Engineer: The target is an Actinomycetes protein containing the N-terminal domain of a PadR transcription regulator: MRRRPDTLLHIEVSILAAGVDLRREGATTFYGFSIAKEIREREGARRLTAHGTLYKALDRMERAGLLASCWEDPLVAARERRPRRRLYEVTSAGEQALAKAQAERPRSTPRPAEGLAGL

The starting binder is a nanobody: QWQLVESGGGLVQAGGSLRLSCTASGFTFSDYDMGWYRQTAGNEREWVAFIYYGGSTDYADSVKGRFTISRDNAKNTVYLQMNSLKPEDTAVYYCAASSVFTPTLSWGQGTPVTVSS

This is the structural model for those sequences.
Amino acid sequence: MRRRPDTLLHIEVSILAAGVDLRREGATTFYGFSIAKEIREREGARRLTAHGTLYKALDRMERAGLLASCWEDPLVAARERRPRRRLYEVTSAGEQALAKAQAERPRSTPRPAEGLAGL
Amino acid sequence: QWQLVESGGGLVQAGGSLRLSCTASGFTFSDYDMGWYRQTAGNEREWVAFIYYGGSTDYADSVKGRFTISRDNAKNTVYLQMNSLKPEDTAVYYCAASSVFTPTLSWGQGTPVTVSS
């Protein structure tokens, strides 16, 4: 086992949270660029700096059943004269794993609505 | 410090074959998607073939069945095997590295291919 049971890596939590947010925004699936962009917007620049790190995480998560994937409709890619995208979606197991990971964060919330870290 | 160097271009008769190579340095080659593009005078570069990080491939309709892209991560090299060449394949061929953040990070200098009828 390359990770502790029931424990998501930080990058895995970020991908799941971003994928759920994209679905809420109307994107039923996502691909590498779109998930990377969403993670940067949620967690700030520099969180995800390497292409291979993201792809390795997506691959691990699909093997673990947290994501499912398929190729984009080839007619769409052909019309745009570009390679096909690999499209991902968060599975029910992925949603459950995210909810469990979020419930296990005892004090991860920002400072209260005062917005000030204790002037 | 990213470098991509194409080789293997030349003059070939229609129906013939060429194998292009592109050797990369200055980045972790195995972590990136790689592609081949081509350009004729007065036109924008057009996509030809693509090989993904995980080894899957994709091709432009005009070359499907004739061209094969492959990679050797141990040699930091991507290849384009071009068979059944046509005069319409005459172009300067470029290799490119790609990432999830930027569709094309870097280009090589190009290798010219001329297919005579």
């Amino acid at each position: 086992m390359r990770r502790r049971p029931d424990t998501l890596l930080h990058i895995e939590v970020s991908i799941l949270a971003a994928g759920v947010d994209l679905r809420r925004e109307g994107a039923t699936t996502f691909y590498g660029f779109s998930i990377a962009k969403e993670i940067r917007e949620r967690e700030g620049a520099r969180r995800l700096t390497a292409h291979g790190t993201l792809y390795k995480a997506l691959d691990r998560m699909e093997r673990a059943g947290l994501l499912a994937s398929c190729w984009e409709d080839p007619l769409v890619a052909a019309r745009e004269r570009r390679p096909r995208r690999r499209l991902y979606e968060v599975t029910s197991a992925g949603e459950q794993a995210l909810a469990k990971a979020q419930a296990e964060r005892p004090r991860s919330t920002p400072r209260p609505a005062e917005g000030l870290a204790g002037l | 410090q990213w470098q991509l160097v194409e080789s293997g271009g030349g003059l070939v008769q229609a129906g013939g074959s060429l194998r292009l190579s592109c050797t990369a340095s200055g980045f972790t080659f195995s972590d990136y998607d790689m592609g081949w593009y081509r350009q004729t005078a007065g036109n924008e570069r057009e996509w030809v073939a693509f090989i993904y990080y995980g080894g899957s491939t994709d091709y432009a309709d005009s070359v499907k069945g004739r061209f094969t892209i492959s990679r050797d991560n141990a040699k930091n090299t991507v290849y384009l095997q071009m068979n059944s060449l046509k005069p319409e394949d005459t172009a300067v061929y470029y290799c490119a590295a790609s990432s999830v953040f930027t569709p094309t990070l870097s280009w090589g200098q190009g290798t010219p291919v001329t297919v005579s009828s």

Where do they meet?

Analyst: All structures and binding changes here are computational predictions, not observations. Numbering runs sequentially along each chain, without an antibody scheme. CDR1 and CDR3 meet a largely helical patch around target His51 and Tyr55. CDR2 and framework Trp47 cover target Trp71, on a strand, and the loop from Arg81 to Arg84. Each variant is compared with its parent, the best design so far.

Engineer: What do binder replacements Asp58Tyr and Ser99Thr do to target engagement?

Analyst: They probably weaken it greatly. Asp58 forms a salt bridge with target Arg84 and hydrogen bonds to its backbone, while Ser99 rests against target His51. The variant cannot be placed reliably. Tyrosine lacks the charge that complements arginine, a plausible cost, but either replacement could be responsible.

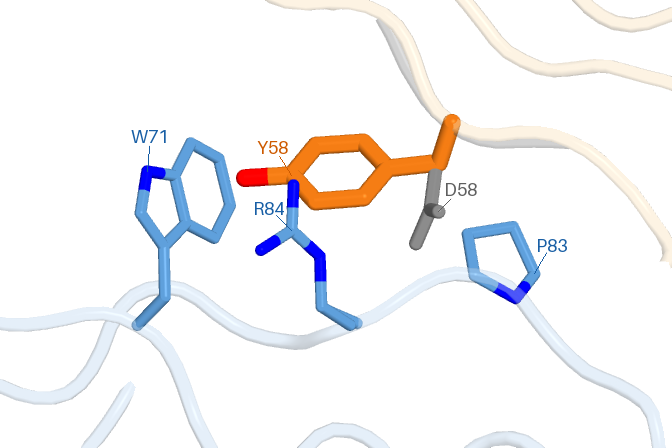
Asp58Tyr is overlaid on the parent's pose, with the old side chain gray, the new one orange, and target Trp71, Pro83 and Arg84 blue. These views use one predicted model apiece and draw its polar contacts as dashes; a bond that most other predictions lack is treated as absent in the text.

Engineer: Would Tyr32Thr, Asp33Tyr and Tyr53Phe make the binder better?

Analyst: Probably not; it looks far worse. In the parent, Tyr32 lies against target His51, Tyr53 meets target Tyr55, and Asp33 grazes both target residues. The new contacts are uncertain, but removing one ring and adding another next door may spoil that fit.

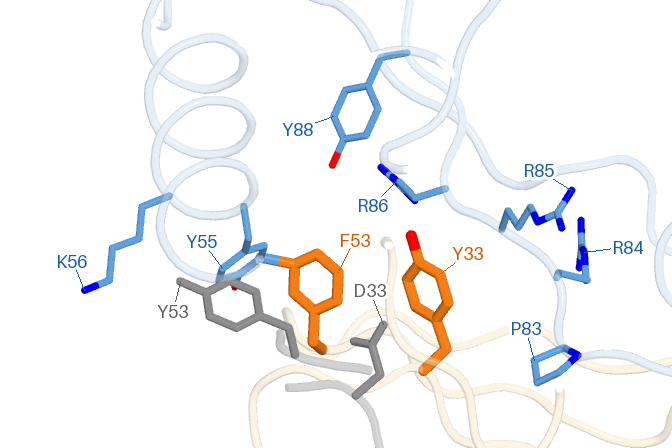
Tyr53Phe and Asp33Tyr are shown with target Tyr55, Lys56 and Pro83 through Arg86.

Engineer: Do Asp31Met, Ser99Asp and Pro103Asp sacrifice binding strength?

Analyst: No, predicted strength improves, and this becomes the parent. Pro103 has no steady contact, whereas Asp103 hydrogen bonds to target Tyr31, touches Phe33 and forms a salt bridge with Arg85. Met31 lies against target Gly52 and Lys56, giving up a salt bridge to Lys56 and a backbone hydrogen bond to His51. Asp99 only brushes His51. The gains at 103 may outweigh these losses, though no replacement is isolated.

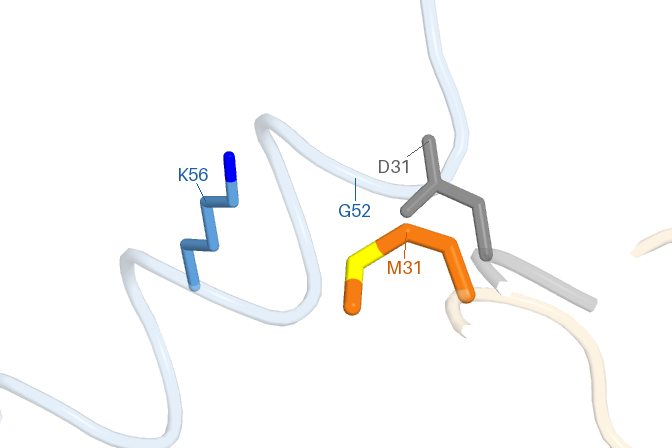
Asp31Met is shown with target Gly52 and Lys56.

Engineer: How should Tyr32Ser with Asp99Thr affect engagement?

Analyst: It is probably much weaker. Binder Tyr32 contacts target His51, which Asp99 touches lightly. No dependable arrangement emerges for the variant; losing the ring, the charge or both may unsettle the loops around that histidine.

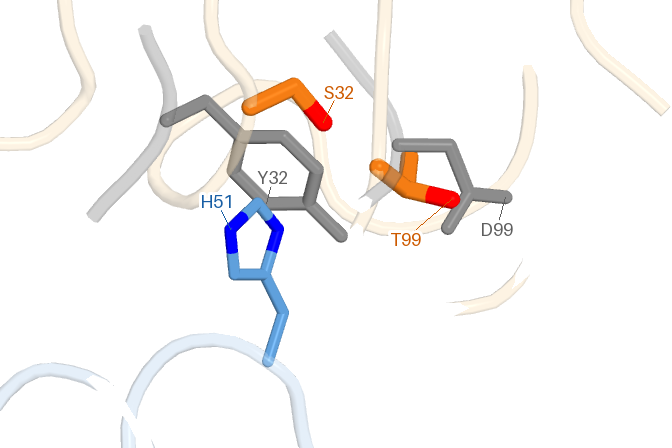
Asp99Thr and Tyr32Ser are shown with target His51.

Engineer: Would Tyr52Leu and Asp103Pro be an improvement?

Analyst: Probably not; the pair looks far worse, with no trustworthy placement. Tyr52 sits against target Trp71 and hydrogen bonds to the Arg84 backbone, and leucine has neither ring nor hydroxyl. Proline removes the carboxylate that reaches target Tyr31 and Arg85, so two patches may suffer together.

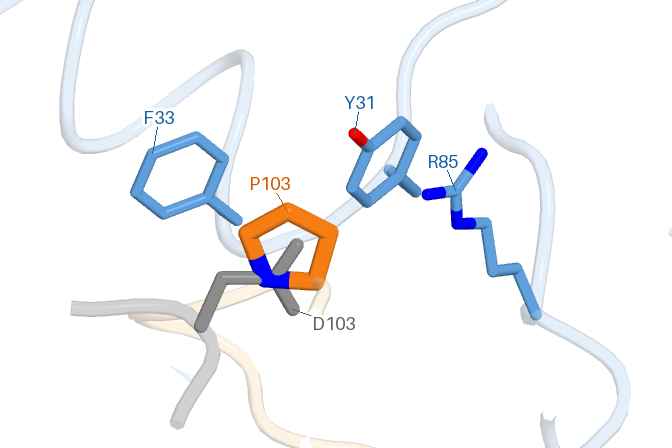
Asp103Pro is shown with target Tyr31, Phe33 and Arg85.

Engineer: Do Tyr32Ala and Tyr53Asp cost binding strength?

Analyst: Yes, a large loss is predicted. Tyr32 meets target His51, while this parent's Tyr53 lies against target Tyr55 and hydrogen bonds to its backbone. The variant's position is unresolved, but alanine and aspartate presumably cover this helical surface less well than two rings.

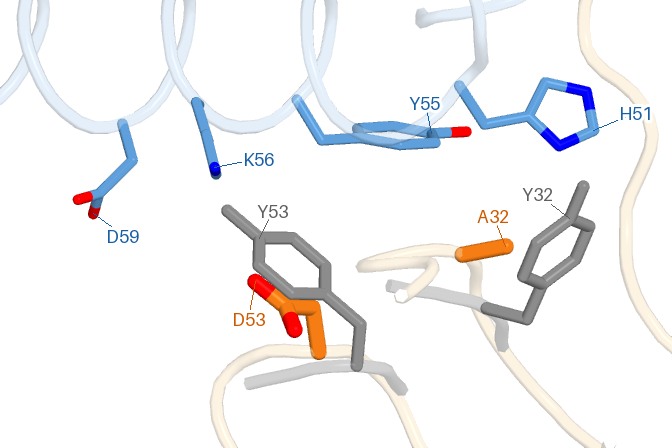
Tyr53Asp and Tyr32Ala are shown with target His51, Tyr55, Lys56 and Asp59.

Engineer: Predict engagement with Tyr32Phe, Phe50Leu and Asp99Thr.

Analyst: Probably much weaker, with no reliable geometry. Phe32 retains the ring used against target His51 but drops the hydroxyl, and Thr99 removes a nearby charge. Leu50 removes the ring resting on target Pro83. Aromatic faces suit proline, so that loss may contribute.

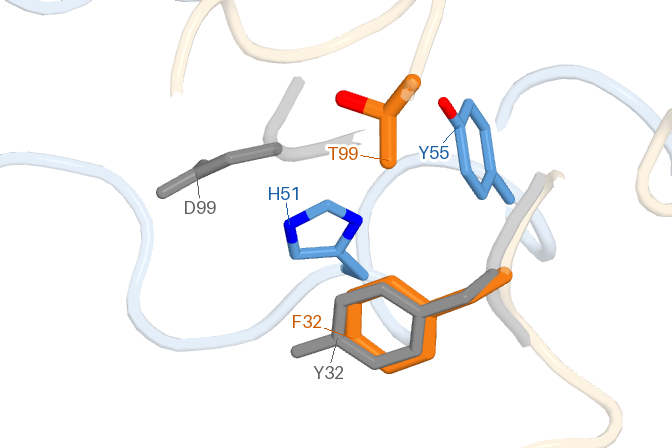
Asp99Thr and Tyr32Phe are overlaid on the parent's pose with target His51 and Tyr55.

Engineer: Would the binder be better with Phe50Arg and Tyr53Phe?

Analyst: Probably not; it looks far worse, and its contacts cannot be assigned. Arginine replaces the ring against target Pro83 with a positive charge, which that arginine-rich loop may repel. Phe53 also lacks the hydroxyl that likely bonds to the backbone of target Tyr55.

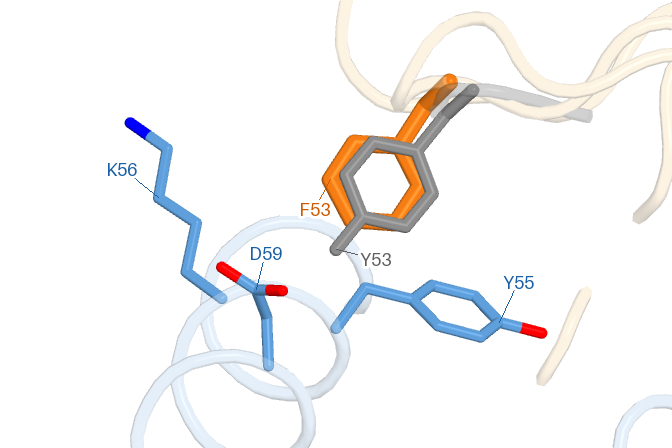
Tyr53Phe is shown with target Tyr55, Lys56 and Asp59.

Engineer: Do Tyr32Leu and Phe101Leu sacrifice strength?

Analyst: Yes, predicted strength falls. Leu32 only skims target His51. Leu101 keeps target Leu48, Ala50 and His51 and gains a backbone hydrogen bond to Arg40, but loses Ala36 and Thr49. Binder Asp33 gains contact with target Tyr55 as Tyr53 loses its hydrogen bond there. The smaller side chains may fill the site less well.

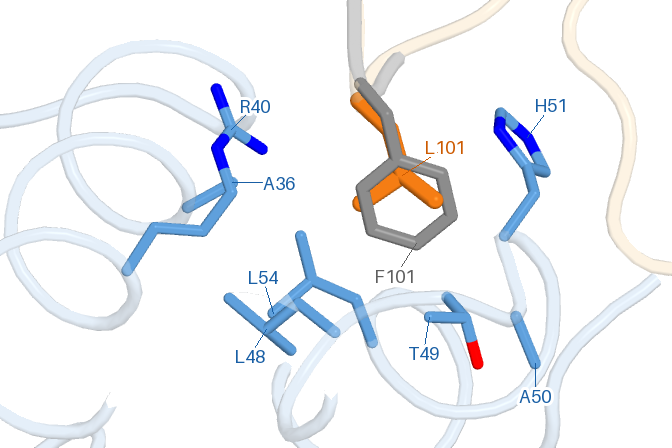
Phe101Leu is shown with target Ala36, Arg40 and Leu48 through His51.

Engineer: What happens to engagement with Tyr32Phe, Asp58Ser and Asp103Ser?

Analyst: It probably drops sharply. The serines remove the charges paired with target Arg84 and Arg85, and Phe32 removes a hydroxyl from the ring beside target His51. Lost charge pairing is a reasonable explanation, although there is no dependable structure to support it.

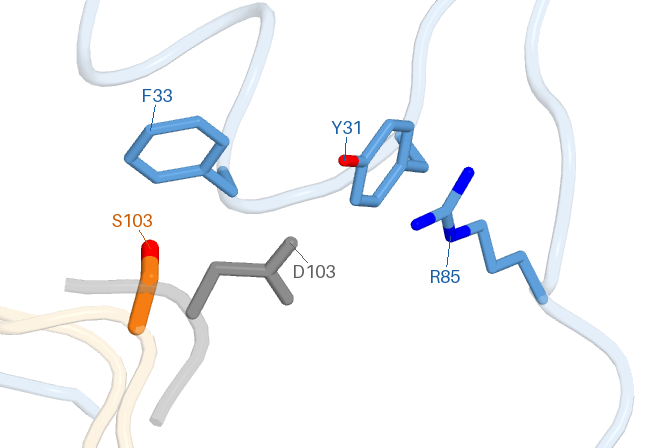
Asp103Ser is overlaid on the parent's pose with target Tyr31, Phe33 and Arg85.

Engineer: Would Met31Thr and Asp58Tyr improve the binder?

Analyst: Probably not; it looks far worse and has no clear placement. Threonine is shorter than the methionine reaching target Gly52 and Lys56, and tyrosine again removes the charge facing target Arg84. That repetition casts suspicion on Asp58Tyr without isolating it.

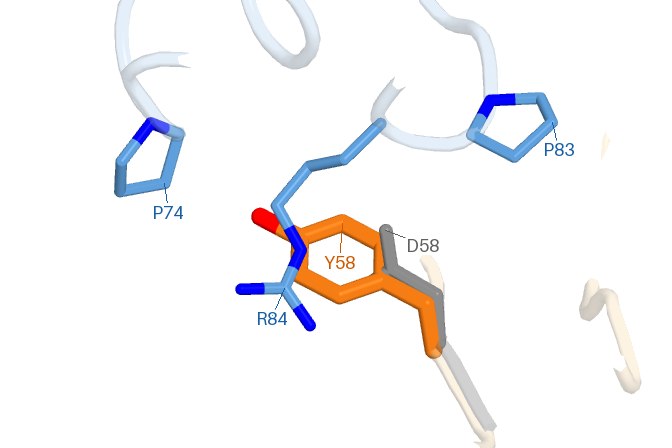
Asp58Tyr is overlaid on the parent's pose with target Pro74, Pro83 and Arg84.

Engineer: Is strength sacrificed with Phe50Val and Thr102Val?

Analyst: Yes, the expected loss is large. Phe50 rests on target Pro83, whereas Thr102 only grazes target Phe33. The new contacts are unknown, but valine may be too short to cover the proline. An effect of Val102 on CDR3 remains possible.

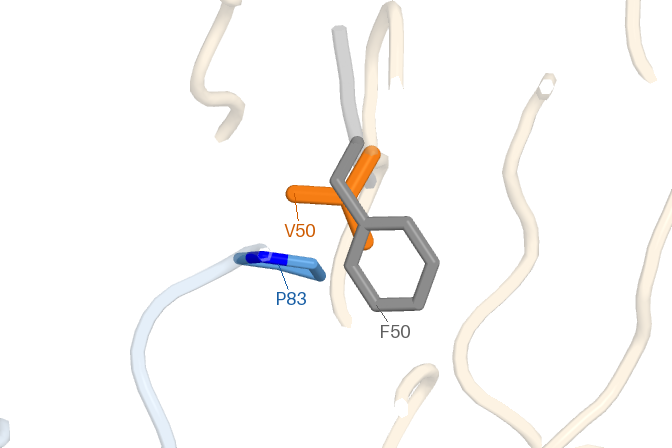
Phe50Val is shown with target Pro83.

Engineer: What engagement do you expect from Ser56Glu, Asp58Tyr and Val100Pro?

Analyst: Probably far weaker, with no settled binding mode. Ser56 touches target Trp71, and Asp58 pairs with Arg84. Val100 nestles among target Gly32, His51, Leu54 and Tyr55, with a backbone hydrogen bond to His51. Proline restricts the backbone and lacks an amide hydrogen, which may compound the loss of charge at 58.

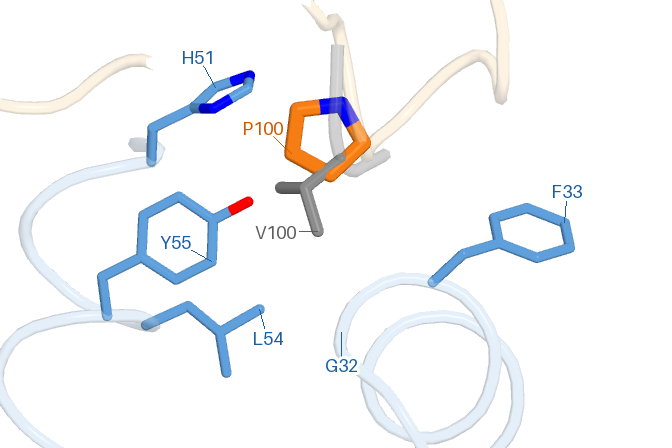
Val100Pro is overlaid on the parent's pose with target Gly32, His51, Leu54 and Tyr55.

Engineer: Would Asp58Thr, Thr102Ile and Asp103Ser make it better?

Analyst: Probably not; it looks far worse, and its geometry is uncertain. Isoleucine adds bulk near target Phe33. Threonine and serine can hydrogen bond but cannot replace the salt bridges to target Arg84 and Arg85, suggesting that polarity alone is insufficient at one or both positions.

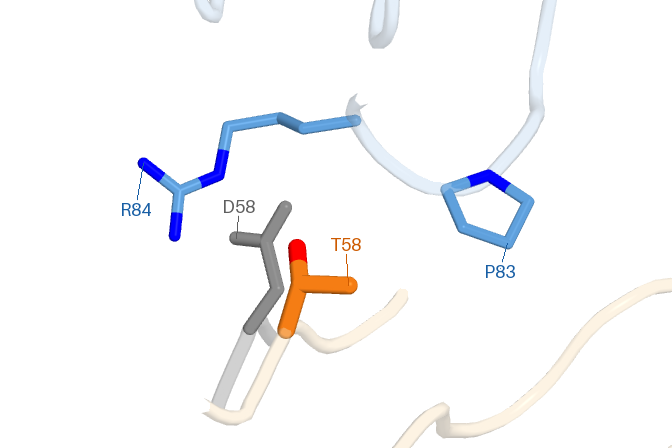
Asp58Thr is shown with target Pro83 and Arg84.

Engineer: Do Tyr32Pro, Ser98Gly and Phe101Tyr give up strength?

Analyst: Yes, modelled strength declines. Pro32 loses target His51, which position 98 still only brushes. Tyr101 keeps target Ala36, Leu48 and His51 and hydrogen bonds to the Ala50 backbone, but loses Thr49. Binder Tyr52 gains target Pro83, yet Met31 loses its contacts and Tyr53 its hydrogen bond. Proline may be distorting CDR1.

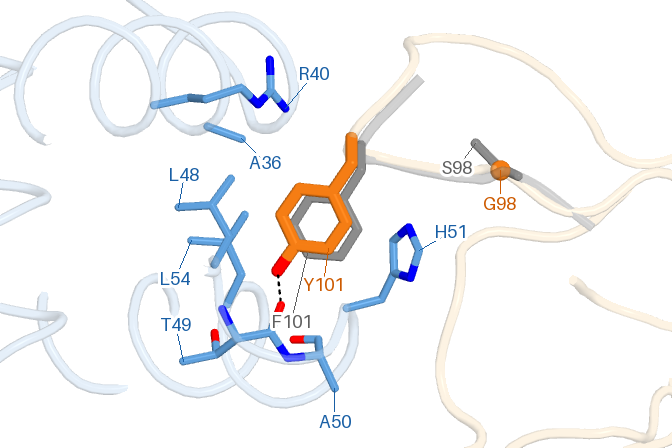
Phe101Tyr and Ser98Gly are shown with target Ala36, Leu48, Ala50 and His51.

Engineer: Predict the consequence of Phe29Val and Phe101Met for engagement.

Analyst: Probably stronger engagement, and both carry into the new parent. Met101 keeps target Ala36 and Leu48, sheds Thr49 through His51, and gains a backbone hydrogen bond to Arg40. Binder Asp33 gains target Tyr55, while Tyr53 loses its hydrogen bond. Flexible methionine may fit better, but the Leu101 variant makes the same gains, and position 29 has no steady target contact before or after. The contacts leave this result partly unexplained.

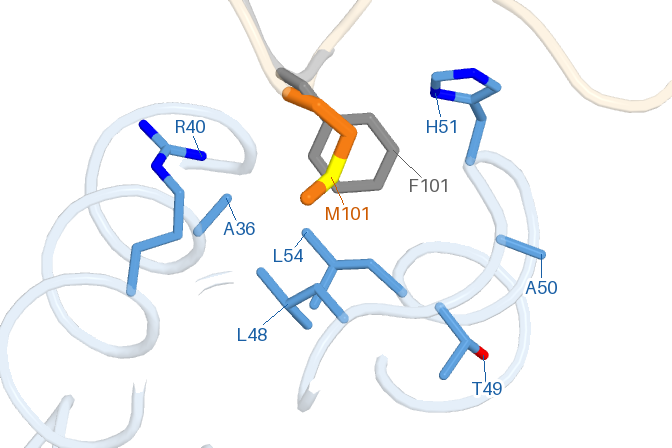
Phe101Met is shown with target Ala36, Arg40 and Leu48.

Engineer: Would Met31Asp, Asp99Ser and Met101Leu improve on that parent?

Analyst: Probably not; the variant looks far worse. Position 31 trades target Lys56 for Gly52, and 99 still only skims target His51. Leu101 retains target Leu48 and the Arg40 bond but exchanges Ala36 for Ala50 and His51. Branched leucine may fit less well, though these modest shifts hardly explain so large a drop.

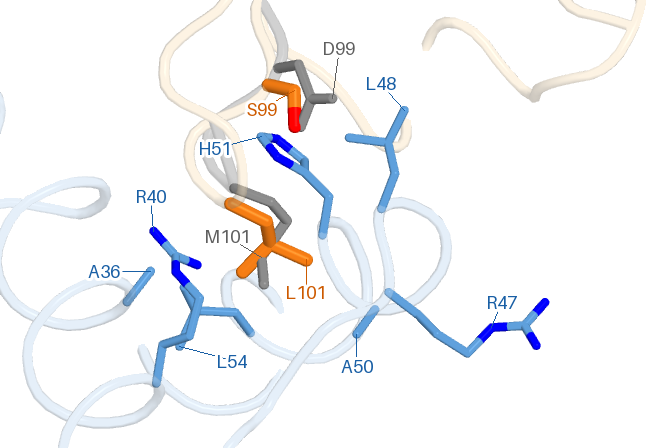
Met101Leu and Asp99Ser are shown with target Ala36, Arg40, Leu48 and His51.

Engineer: Do Met31Asp and Ser98Tyr sacrifice binding strength?

Analyst: No, computed strength improves, making this the parent. Asp31 gives up methionine's contact with target Lys56 and makes a backbone hydrogen bond to His51. Tyr98 also bonds to His51 through its backbone, where Ser98 has no steady contact. The side chains may therefore help by positioning the loops. Met31Asp also appears in the preceding, much poorer variant, so the accompanying replacements matter.

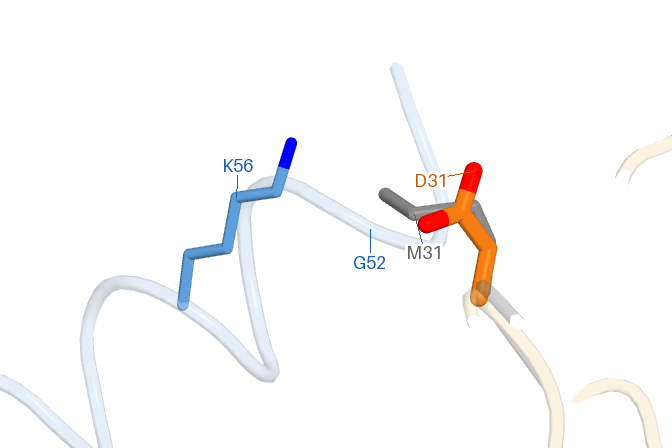
Met31Asp is shown with target Gly52 and Lys56.

Engineer: How do Tyr53Ala and Val100Leu affect engagement?

Analyst: It is probably much weaker. Ala53 loses the ring's contacts with target Tyr55 and Lys56. Leu100 touches the same residues as valine, but the backbone hydrogen bonds from binder positions 31, 98 and 100 to target His51 all disappear. Extra bulk at 100, lost support at 53, or both may shift the loops.

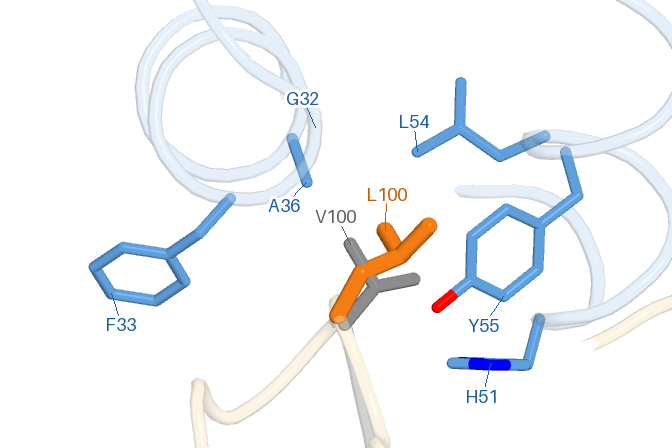
Val100Leu is shown with target Gly32, His51, Leu54 and Tyr55.

Engineer: Which design ranks best overall?

Analyst: The parent carrying Phe29Val, Ser98Tyr, Ser99Asp, Phe101Met and Pro103Asp, with Asp31 as at the start. It is predicted to be far better than the starting binder, with a confidently modelled interface. Its sequence is: QWQLVESGGGLVQAGGSLRLSCTASGFTVSDYDMGWYRQTAGNEREWVAFIYYGGSTDYADSVKGRFTISRDNAKNTVYLQMNSLKPEDTAVYYCAAYDVMTDTLSWGQGTPVTVSS

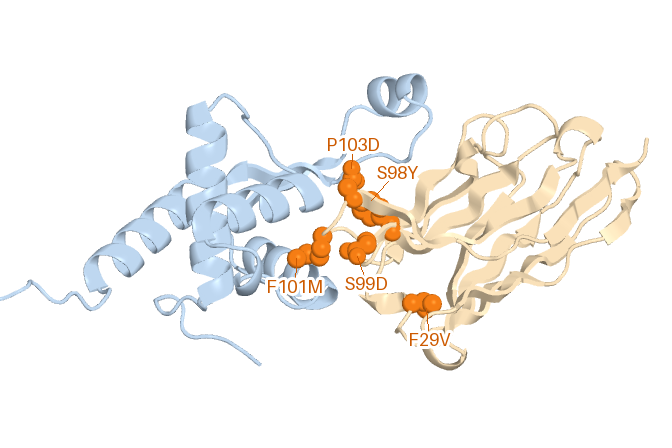
The final complex shows the target in pale blue and the binder in pale orange, with side chains that differ from the start as orange spheres.

Engineer: What does this target want from a binder?

Analyst: Around target Trp71, Pro83 and Arg84, the predictions favor aromatic binder residues Trp47, Phe50 and Tyr52, small Ser56, and a negative charge at 58. On the helical patch, they favor tyrosines at 32 and 53, Asp33 hydrogen bonding to target Tyr55, compact Val100 and flexible Met101. The backbones of Asp31, Tyr98 and Val100 hold target His51. Aspartates at 99 and 103 accompany the better designs, although Asp103 ends up touching only target Phe33, so its salt bridge is not a constant feature.

The predictions disfavor variants that neutralize 58, strip the rings from 32, 50, 52 or 53, place arginine beside the target's arginine-rich loop, or put proline or leucine at 100. Because the replacements come in groups, each single-position preference remains an inference.